The binder covers a patch of loops and short strands on a ricin B lectin domain-containing protein from Paramarasmius palmivorus, where acidic, polar and nonpolar side chains lie close together. The binder is an antibody Fv, numbered sequentially along each chain. All structures and effects here come from prediction, with no binding measured.

Target sequence: MPLPTQYYKVSNGGLFLALASETPNTPLSLQQDDGSSQMKWHTENQAGGAYYYLFSFYDGSTRKLGATVTTALAPDADVVGGTASKQWVITHAPGAASDIYSIVINGYAVTNNNGLVQLEAFDSTASSVPANQQWSFTKWQ

Starting Fv: VH: QVQLQQSGAELMKPGASVKISCKATGYNIGDRPLAWVKQRPGHGLEWIGEIDPRNGKTNYNEKFKGKATFTADTSSNTAYMQLSSLTSEDSAVYYCARITKRRKTMDYWGQGTTLTVSS VL: DIQMTQTTSSLSASLGDRVTISCRASQDIGLNLNWYQQKPDGTVKLLIYYALALFSGVPSRFSGSGSGTDYSLTISNLEQEDIATYFCQQGKDNPLTFGGGTKLEIK

Folding the sequences together gives this model.
């Protein structure tokens, strides 16, 4: 089920993916929903497939920052805001509610590591996705 | 939910040794290093050092070499700090904290253990 | 060793105020700076890491800023629960070092 191009809140464990600073390479964080644009994400599908940019709509600024990784793709790499965005594979998580997706690049998933937003190995052959790699996409209202 | 539970307060005499425990729940201690921190009134916070429980590798602040010894037991999910040859200067609150490898961020802390050394 | 200096040891402010706590490193630490809150009961929690990133569950009224040698923690809309001592810590080089702390009290 493709994720529509839209503005979303993106959550895991009741906390929302946020970018607290427009300084490039600032790690993404997980925060209580406060309604701020720090938690407003635009998914942008370029080819109608599973590949997406995930752009932050930080504080209505004139500059877009996208979710990216500026270090090697590896376990425990931080997901950061940056101007050189990467394309993510965003697909429905098998066996989960319809709004639950995995966010993956080259075999690594965006993961909630006890409050840190980091990459961990992703098993694309598994029948279910680990809970800390399951992201709820809720339309921004 | 990550929690670090430390052993209780200790009252010790000079010259003795004490062992403070730090039991983790909500994660496997082998997955992250664990740091130890000392706090005395008027002296702020001091990093004593850290242990990687996966392989037992330690890094000590030079100030605490010979004073502190770290061990860990991954099967009980517990880390330990032993303080030897106690003096009144060792009276403090001691914290364990989970620490990240790259950024040296202490993201979860134990509740602290008060050590009092008096004659 | 890298020295971390918090020149303000205590600070009084009113509920609803915006306060800024400063931290200076003796050399460039490249954003490798963390902020911690210690409550009066001794409980310690991470607030900010990598100078700028808000740790999970920390209220958005907390923010970090700075670069190089000069860093700040800002608390907007001060609340009663913010009564605490605030410490910075550099993560660039061993030995890891902390600032002396800034005790925040509400008038």
């Amino acid at each position: 089920m493709p994720l529509p191009t839209q503005y979303y809140k993106v959550s895991n464990g009741g906390l929302f993916l946020a970018l607290a600073s427009e300084t490039p390479n600032t790690p993404l964080s997980l925060q209580q929903d406060d309604g701020s644009s720090q938690m407003k994400w635009h998914t942008e599908n370029q080819a109608g497939g599973a590949y997406y940019y995930l752009f932050s709509f930080y504080d209505g600024s004139t500059r877009k920052l996208g979710a990216t990784v500026t270090t090697a793709l590896a376990p425990d790499a931080d997901v950061v805001g940056g101007t050189a965005s990467k394309q993510w594979v965003i697909t429905h998580a098998p066996g989960a509610a319809s709004d639950i997706y995995s966010i993956v690049i080259n075999g690594y998933a965006v993961t909630n590591n006890n409050g840190l937003v980091q990459l961990e190995a992703f098993d694309s052959t598994a029948s279910s996705v680990p809970a800390n790699q399951q992201w709820s996409f809720t339309k921004w209202q | 939910q990550v929690q670090l539970q430390q052993s209780g307060a200790e009252l010790m005499k000079p010259g003795a040794s004490v062992k403070i425990s730090c039991k983790a729940t909500g994660y496997n201690i082998g997955d992250r290093p664990l740091a130890w921190v000392k706090q005395r009134p008027g002296h702020g916070l001091e990093w004593i050092g850290e242990i990687d429980p996966r392989n037992g590798k330690t890094n000590y602040n030079e100030k605490f070499k010979g004073k502190a010894t770290f061990t860990a037991d991954t099967s009980s999910n517990t880390a330990y700090m032993q303080l030897s040859s106690l003096t009144s200067e060792d009276s403090a609150v001691y914290y364990c904290a989970r620490i990240t490898k790259r950024r040296k961020t202490m993201d979860y802390w134990g509740q602290g253990t008060t050590l009092t050394v008096s004659s | 060793d890298i020295q971390m200096t918090q020149t303000t040891s205590s600070l009084s402010a009113s509920l609803g105020d915006r306060v800024t706590i400063s931290c200076r490193a003796s050399q460039d630490i490249g954003l490798n700076l963390n902020w911690y809150q210690q409550k009066p009961d001794g409980t310690v929690k991470l607030l900010i890491y990598y100078a700028l990133a808000l740790f999970s569950g920390v209220p958005s009224r907390f923010s970090g800023s700075g670069s190089g040698t000069d860093y700040s923690l800002t608390i907007s809309n001060l609340e009663q629960e913010d009564i605490a001592t605030y410490f910075c810590q550099q993560g660039k080089d061993n030995p890891l070092t902390f600032g002396g702390g800034t005790k925040l009290e509400i008038k």

At the start, heavy-chain R102 and R103 in CDR-H3 reach target D76 and D78, while heavy-chain V2, R98 and Y108 gather around target N114. Light-chain CDR-L2 and the adjoining framework cover the target around P27, Q31 and L116. Each mutant is built on and compared with the reference, the best design so far.

Heavy-chain R102M with Y108D is predicted to bind much more weakly. The arginine lay against target D76, the tyrosine against target N114, and each hydrogen-bonded to the backbone there. Neither new side chain offers the same donor group, but the mutant cannot be placed reliably, so the cause is uncertain.

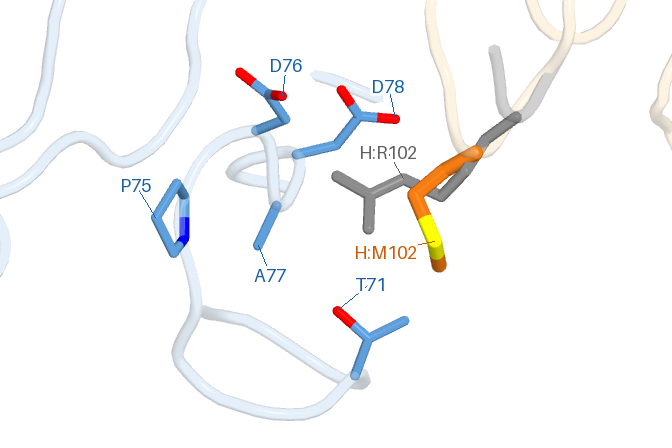
Heavy-chain R102M near target D76, A77 and D78, with the old side chain gray, the new one orange and target residues blue. These views use one predicted model apiece and draw its polar contacts as dashes; only those that persist from model to model count as bonds in the text.

With heavy-chain R103P, the modelled interface deteriorates sharply. Proline cannot make the arginine's salt bridge to target D78, and it also restricts the CDR-H3 backbone. Either could explain why no dependable binding mode emerges.

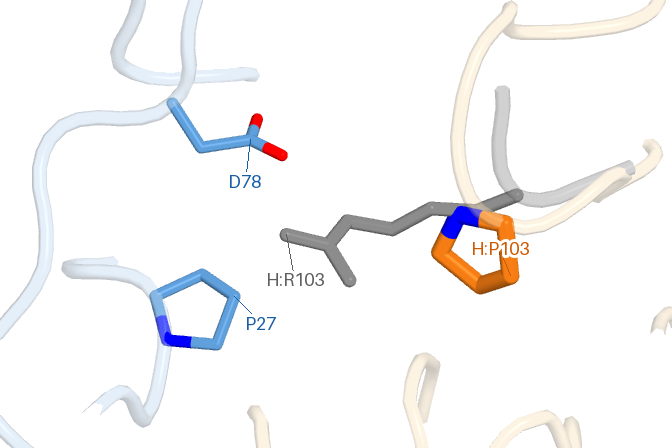
Heavy-chain R103P, overlaid on the reference pose, beside target P27 and D78.

Heavy-chain R102Y plus light-chain F55Y is predicted to bind more weakly. One mutation removes a positive charge next to target D76, and the other adds a hydroxyl to a ring resting on target G115 and L116. The pose is uncertain, and their effects cannot be separated.

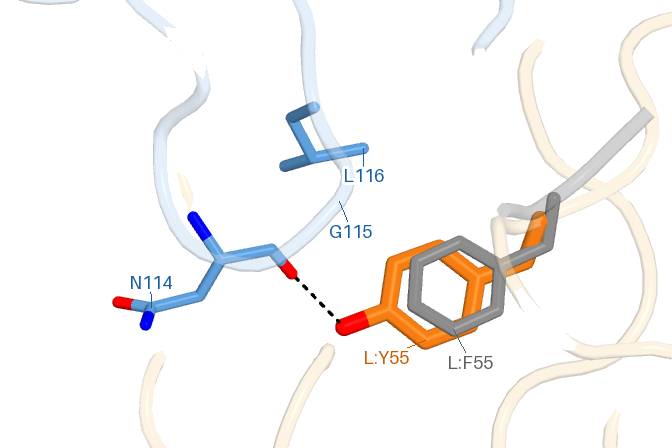
Light-chain F55Y beside target N114, G115 and L116.

Heavy-chain T105R gives a far weaker predicted binder. The threonine, in CDR-H3, had no consistent contact to lose, and the arginine's position is unresolved, so the contacts offer no explanation.

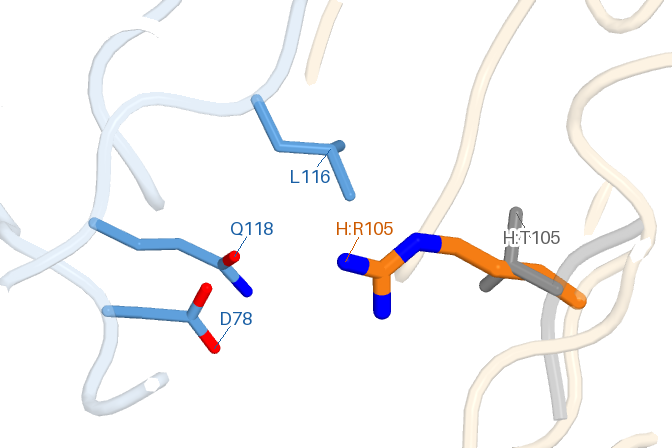
Heavy-chain T105R, overlaid on the reference pose, near target D78, L116 and Q118.

Heavy-chain D107Y improves the modelled interface greatly and becomes the reference. The aspartate only grazed target L116, whereas the tyrosine sits against it, and heavy-chain R103 gains contact with target P27. An aromatic ring probably suits the nonpolar leucine better than a carboxylate that is costly to bury.

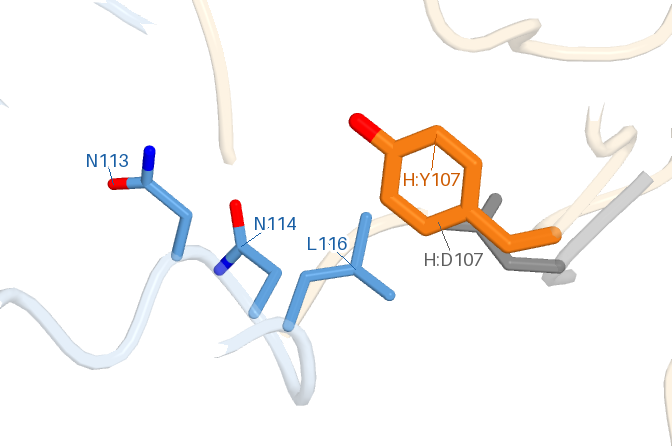
Heavy-chain D107Y with target N113, N114 and L116.

Combining heavy-chain R103K with light-chain F55L makes the modelled interface deteriorate severely. The arginine touched target P27 and paired with D78, while the phenylalanine covered target G115 and L116. Charge and hydrophobicity are conserved, so shape may matter at one site or both, though there is no trustworthy pose to confirm it.

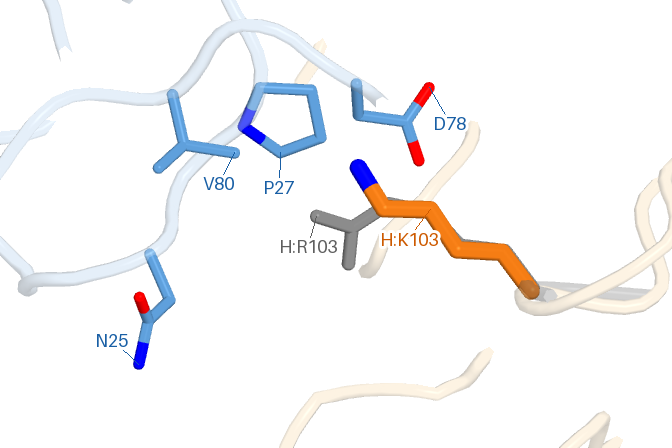
Heavy-chain R103K, overlaid on the reference pose, among target N25, P27, D78 and V80.

The mutant with heavy-chain R32E, R102Y, R103F and Y107V is predicted to bind far more weakly, and its placement is unclear. In the reference, the residues at 32 and 103 form salt bridges to target E120 and D78, 102 touches target A77, and 107 covers target L116. Stripping positive charge from a surface facing an acidic patch is a plausible cause, as is losing the ring at 107.

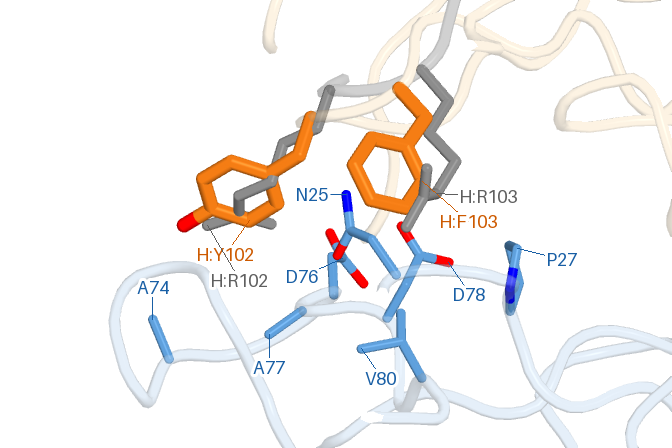
Heavy-chain R102Y and R103F near target P27, D76, A77 and D78.

Heavy-chain N55S, K101R, R102Y and T105R together are predicted to bind more tightly, and this mutant is the new reference. Heavy-chain R101 keeps the lysine's salt bridge to target D76 and adds close packing, while Y102 extends its contact from target A77 to D76. Heavy-chain R105 now pairs with target D78 and leans on L116. Heavy-chain R103 gives up its P27 contact and D78 salt bridge for hydrogen bonds to target T70 and the N25 backbone. Position 55, in CDR-H2, stays out of contact.

No single mutation can take the credit. Heavy-chain T105R fared badly alone in the starting design, so its effect seems to depend on its neighbours, perhaps including the tyrosine at 107.

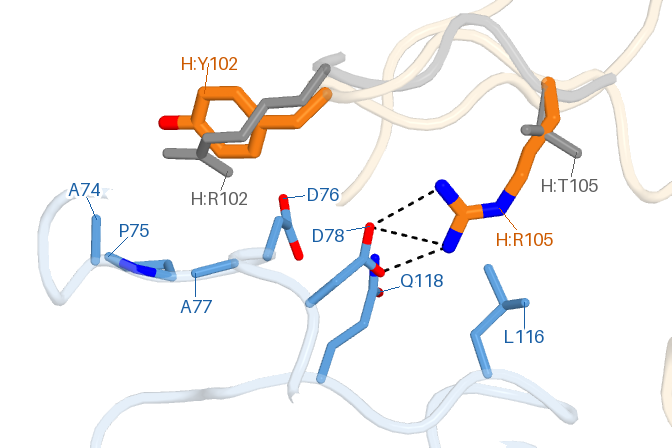
Heavy-chain R102Y and T105R with target D76, A77, D78 and L116.

The modelled interface improves with heavy-chain R32K, which is carried forward. This CDR-H1 lysine retains the arginine's salt bridges to target D76 and E120, but loses the packing against D76 and a hydrogen bond to target N113. Heavy-chain R103 trades its bond to target T70 for a renewed salt bridge with D78. The slimmer cation may let the loops settle more favorably around the acidic residues.

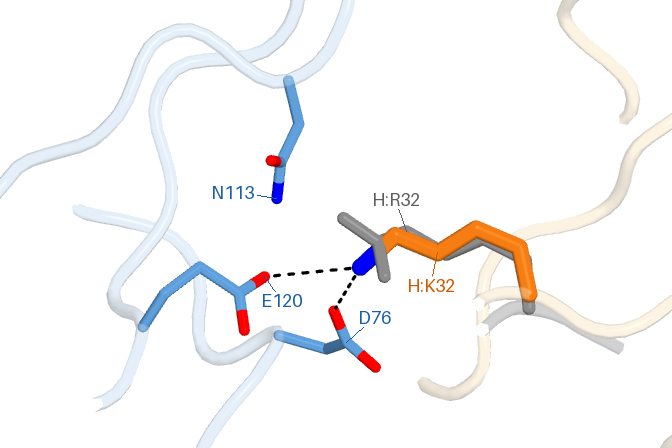
Heavy-chain R32K with target D76, N113 and E120.

Heavy-chain Y27L and Y108A, combined with light-chain L31F and Y49N, weaken predicted binding. Heavy-chain position 27 makes no regular contact either way, but A108 loses the tyrosine's hold on target N114, and heavy-chain R98 lets go of it too. Light-chain N49 only brushes target P27, where the tyrosine covered P27 and L116 and bonded to the L28 backbone. These losses appear to outweigh the gains, which include light-chain F31 against target T23 and heavy-chain Y107 against target N114.

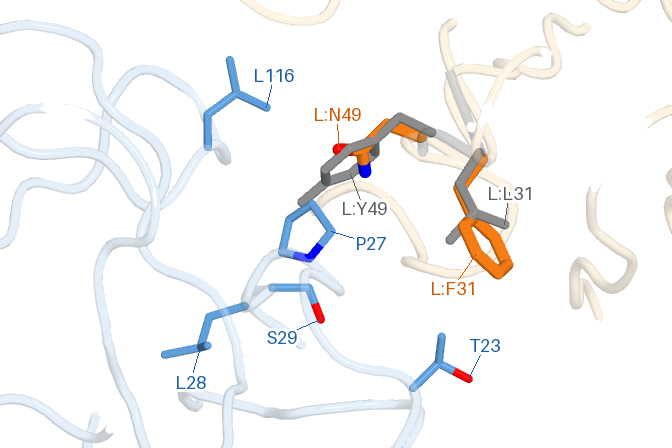
Light-chain Y49N and L31F near target T23, P27, L28 and L116.

Heavy-chain Y107F leaves predicted binding essentially unchanged, so the reference keeps tyrosine. Phenylalanine covers target L116 just as tyrosine does, with small contact shifts elsewhere. This suggests that the ring matters and the hydroxyl is dispensable.

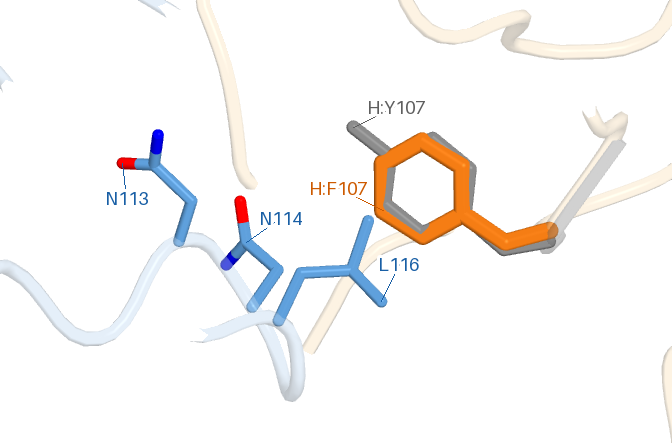
Heavy-chain Y107F beside target N113, N114 and L116.

For heavy-chain R101N, Y107W and Y108F with light-chain L31I, the modelled interface deteriorates markedly. Heavy-chain N101 offers target D76 a neutral hydrogen bond in place of a salt bridge. Heavy-chain F108 still touches target N114 but has no hydroxyl for its backbone. Heavy-chain W107 stays on target L116, while R105 loses contact there, possibly crowded out by the larger ring. Light-chain position 31 remains peripheral. The weakened polar contacts are likely contributors, though none is tested alone.

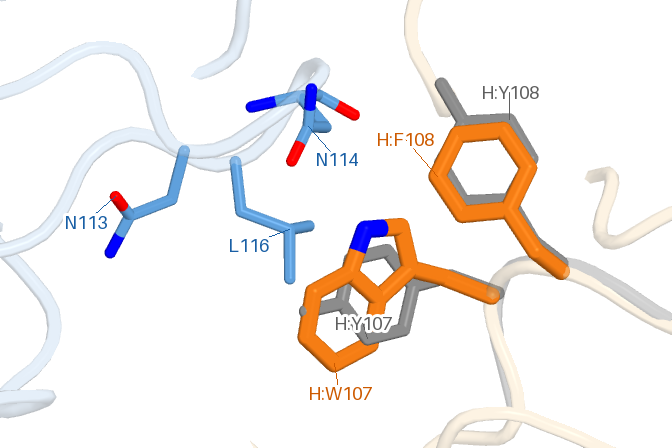
Heavy-chain Y107W and Y108F with target N113, N114 and L116.

Light-chain Y50I with A53L is predicted to bind more weakly. The tyrosine spanned target N25, T26 and P27 and hydrogen-bonded to N25, whereas isoleucine reaches only P27. Light-chain L53 gains packing against target T26 and P27, but light-chain Y49 loses P27 and heavy-chain R103 loses its salt bridge to target D78. The aliphatic pair seems a poorer match for this partly polar loop.

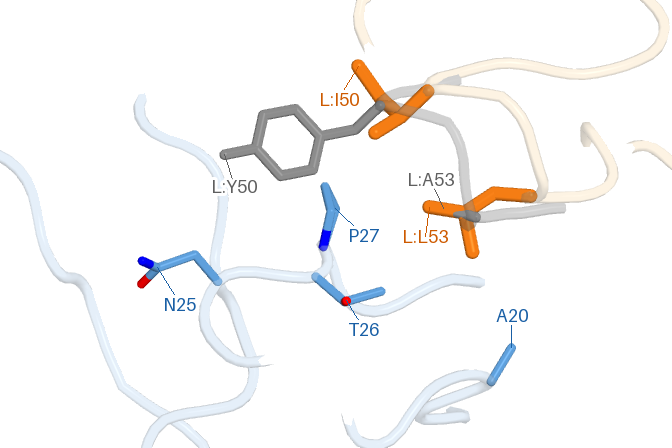
Light-chain Y50I and A53L against target N25, T26 and P27.

Heavy-chain R101K plus light-chain L54S makes little difference to the modelled interface and is not kept. The lysine still lies against target D76, though without the salt bridge. The serine loses leucine's packing with target Q31 but preserves the hydrogen bond, which comes from the binder's backbone and needs no particular side chain.

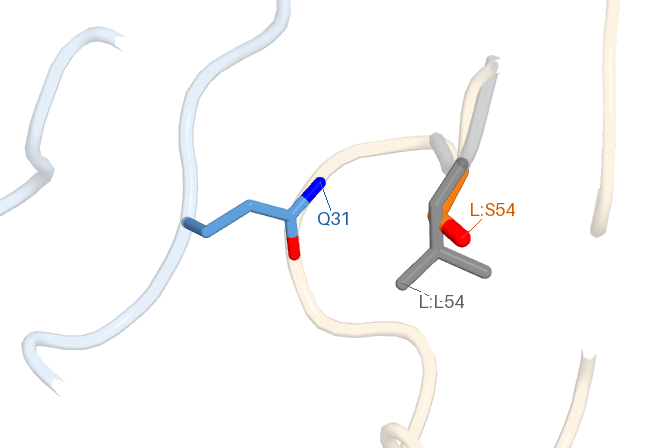
Light-chain L54S next to target Q31.

Predicted binding is much weaker with heavy-chain R101K, Y102R and Y107D plus light-chain L52F. Heavy-chain K101 and R102 only skim the target's D76 loop, where their predecessors sat closely. Heavy-chain D107 hardly reaches target L116, and R105 loses it as well. Light-chain F52 keeps the leucine's contacts with target S21 and T23. Undoing the favorable D107Y mutation probably accounts for part of the drop.

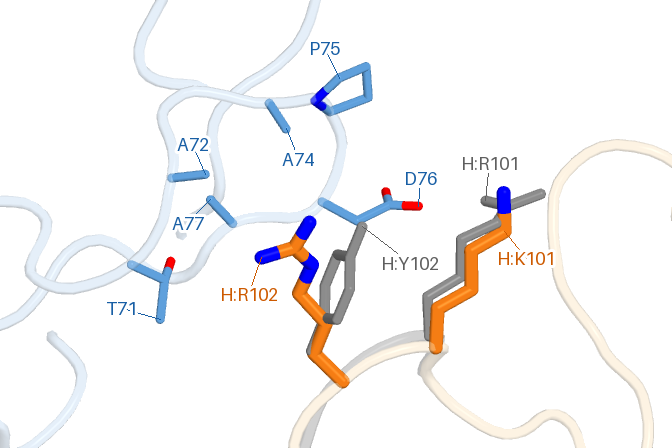
Heavy-chain Y102R and R101K along target A74, P75, D76 and A77.

Heavy-chain R54K with light-chain A53V is predicted to bind more tightly and takes over as the reference. Neither heavy-chain residue at this CDR-H2 position engages the target consistently. The valine lightly touches target T26, P27 and S29, where alanine grazed only P27. Meanwhile, light-chain Y49 loses its bond to the target's L28 backbone, and light-chain L54 its packing with target Q31. These contacts do not clearly explain the gain.

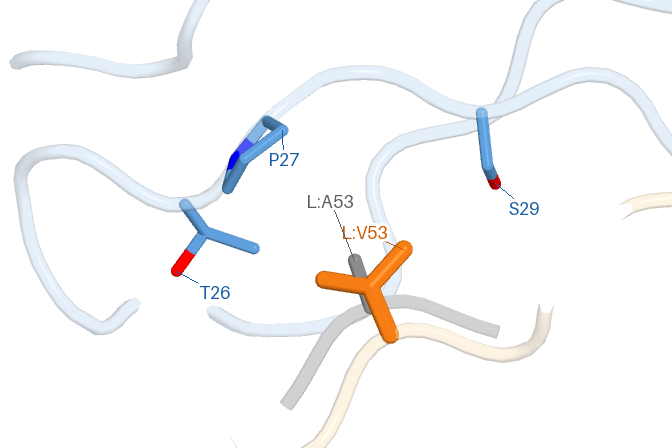
Light-chain A53V beside target T26, P27 and S29.

Under light-chain Y49T, the modelled interface deteriorates. This framework tyrosine bridged target P27 and L116, and threonine appears too short to reach either. Heavy-chain R103 picks up contact with target P27, but R105 loses target L116 and R98 its packing against target N114.

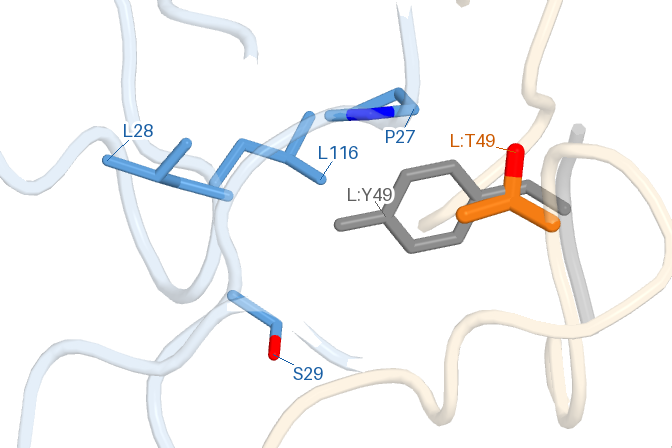
Light-chain Y49T near target P27, L28, S29 and L116.

The best design overall carries heavy-chain R32K, R54K, N55S, K101R, R102Y, T105R and D107Y, with light-chain A53V. It is predicted to bind far more tightly than the starting Fv, and its interface is modelled with confidence.

Final Fv: VH: QVQLQQSGAELMKPGASVKISCKATGYNIGDKPLAWVKQRPGHGLEWIGEIDPKSGKTNYNEKFKGKATFTADTSSNTAYMQLSSLTSEDSAVYYCARITRYRKRMYYWGQGTTLTVSS VL: DIQMTQTTSSLSASLGDRVTISCRASQDIGLNLNWYQQKPDGTVKLLIYYALVLFSGVPSRFSGSGSGTDYSLTISNLEQEDIATYFCQQGKDNPLTFGGGTKLEIK

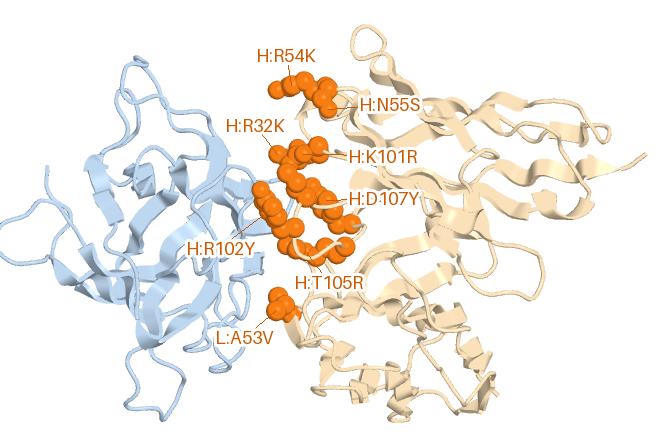
The final complex, with the target pale blue, the binder pale orange and side chains that differ from the start as orange spheres.

Against this target, the predictions favor aromatic cover over P27 and L116 alongside positive charge at D76, D78 and E120. The clearest gain comes from a ring at heavy-chain 107, where tyrosine and phenylalanine serve about equally. Light-chain Y49, Y50 and F55 complete the cover, and heavy-chain R98 and Y108 hold target N114. The acidic patch is best met by lysine at heavy-chain 32, arginine at 103 and a basic residue at 101, with Y102 and R105 supported only in combination.

The predictions argue against aspartate at heavy-chain 107, proline at heavy-chain 103 and a short side chain at light-chain 49. On the less direct evidence of combined mutations, they also disfavor stripping charge from the face opposite the acidic patch, or replacing the tyrosines at heavy-chain 108 and light-chain 50.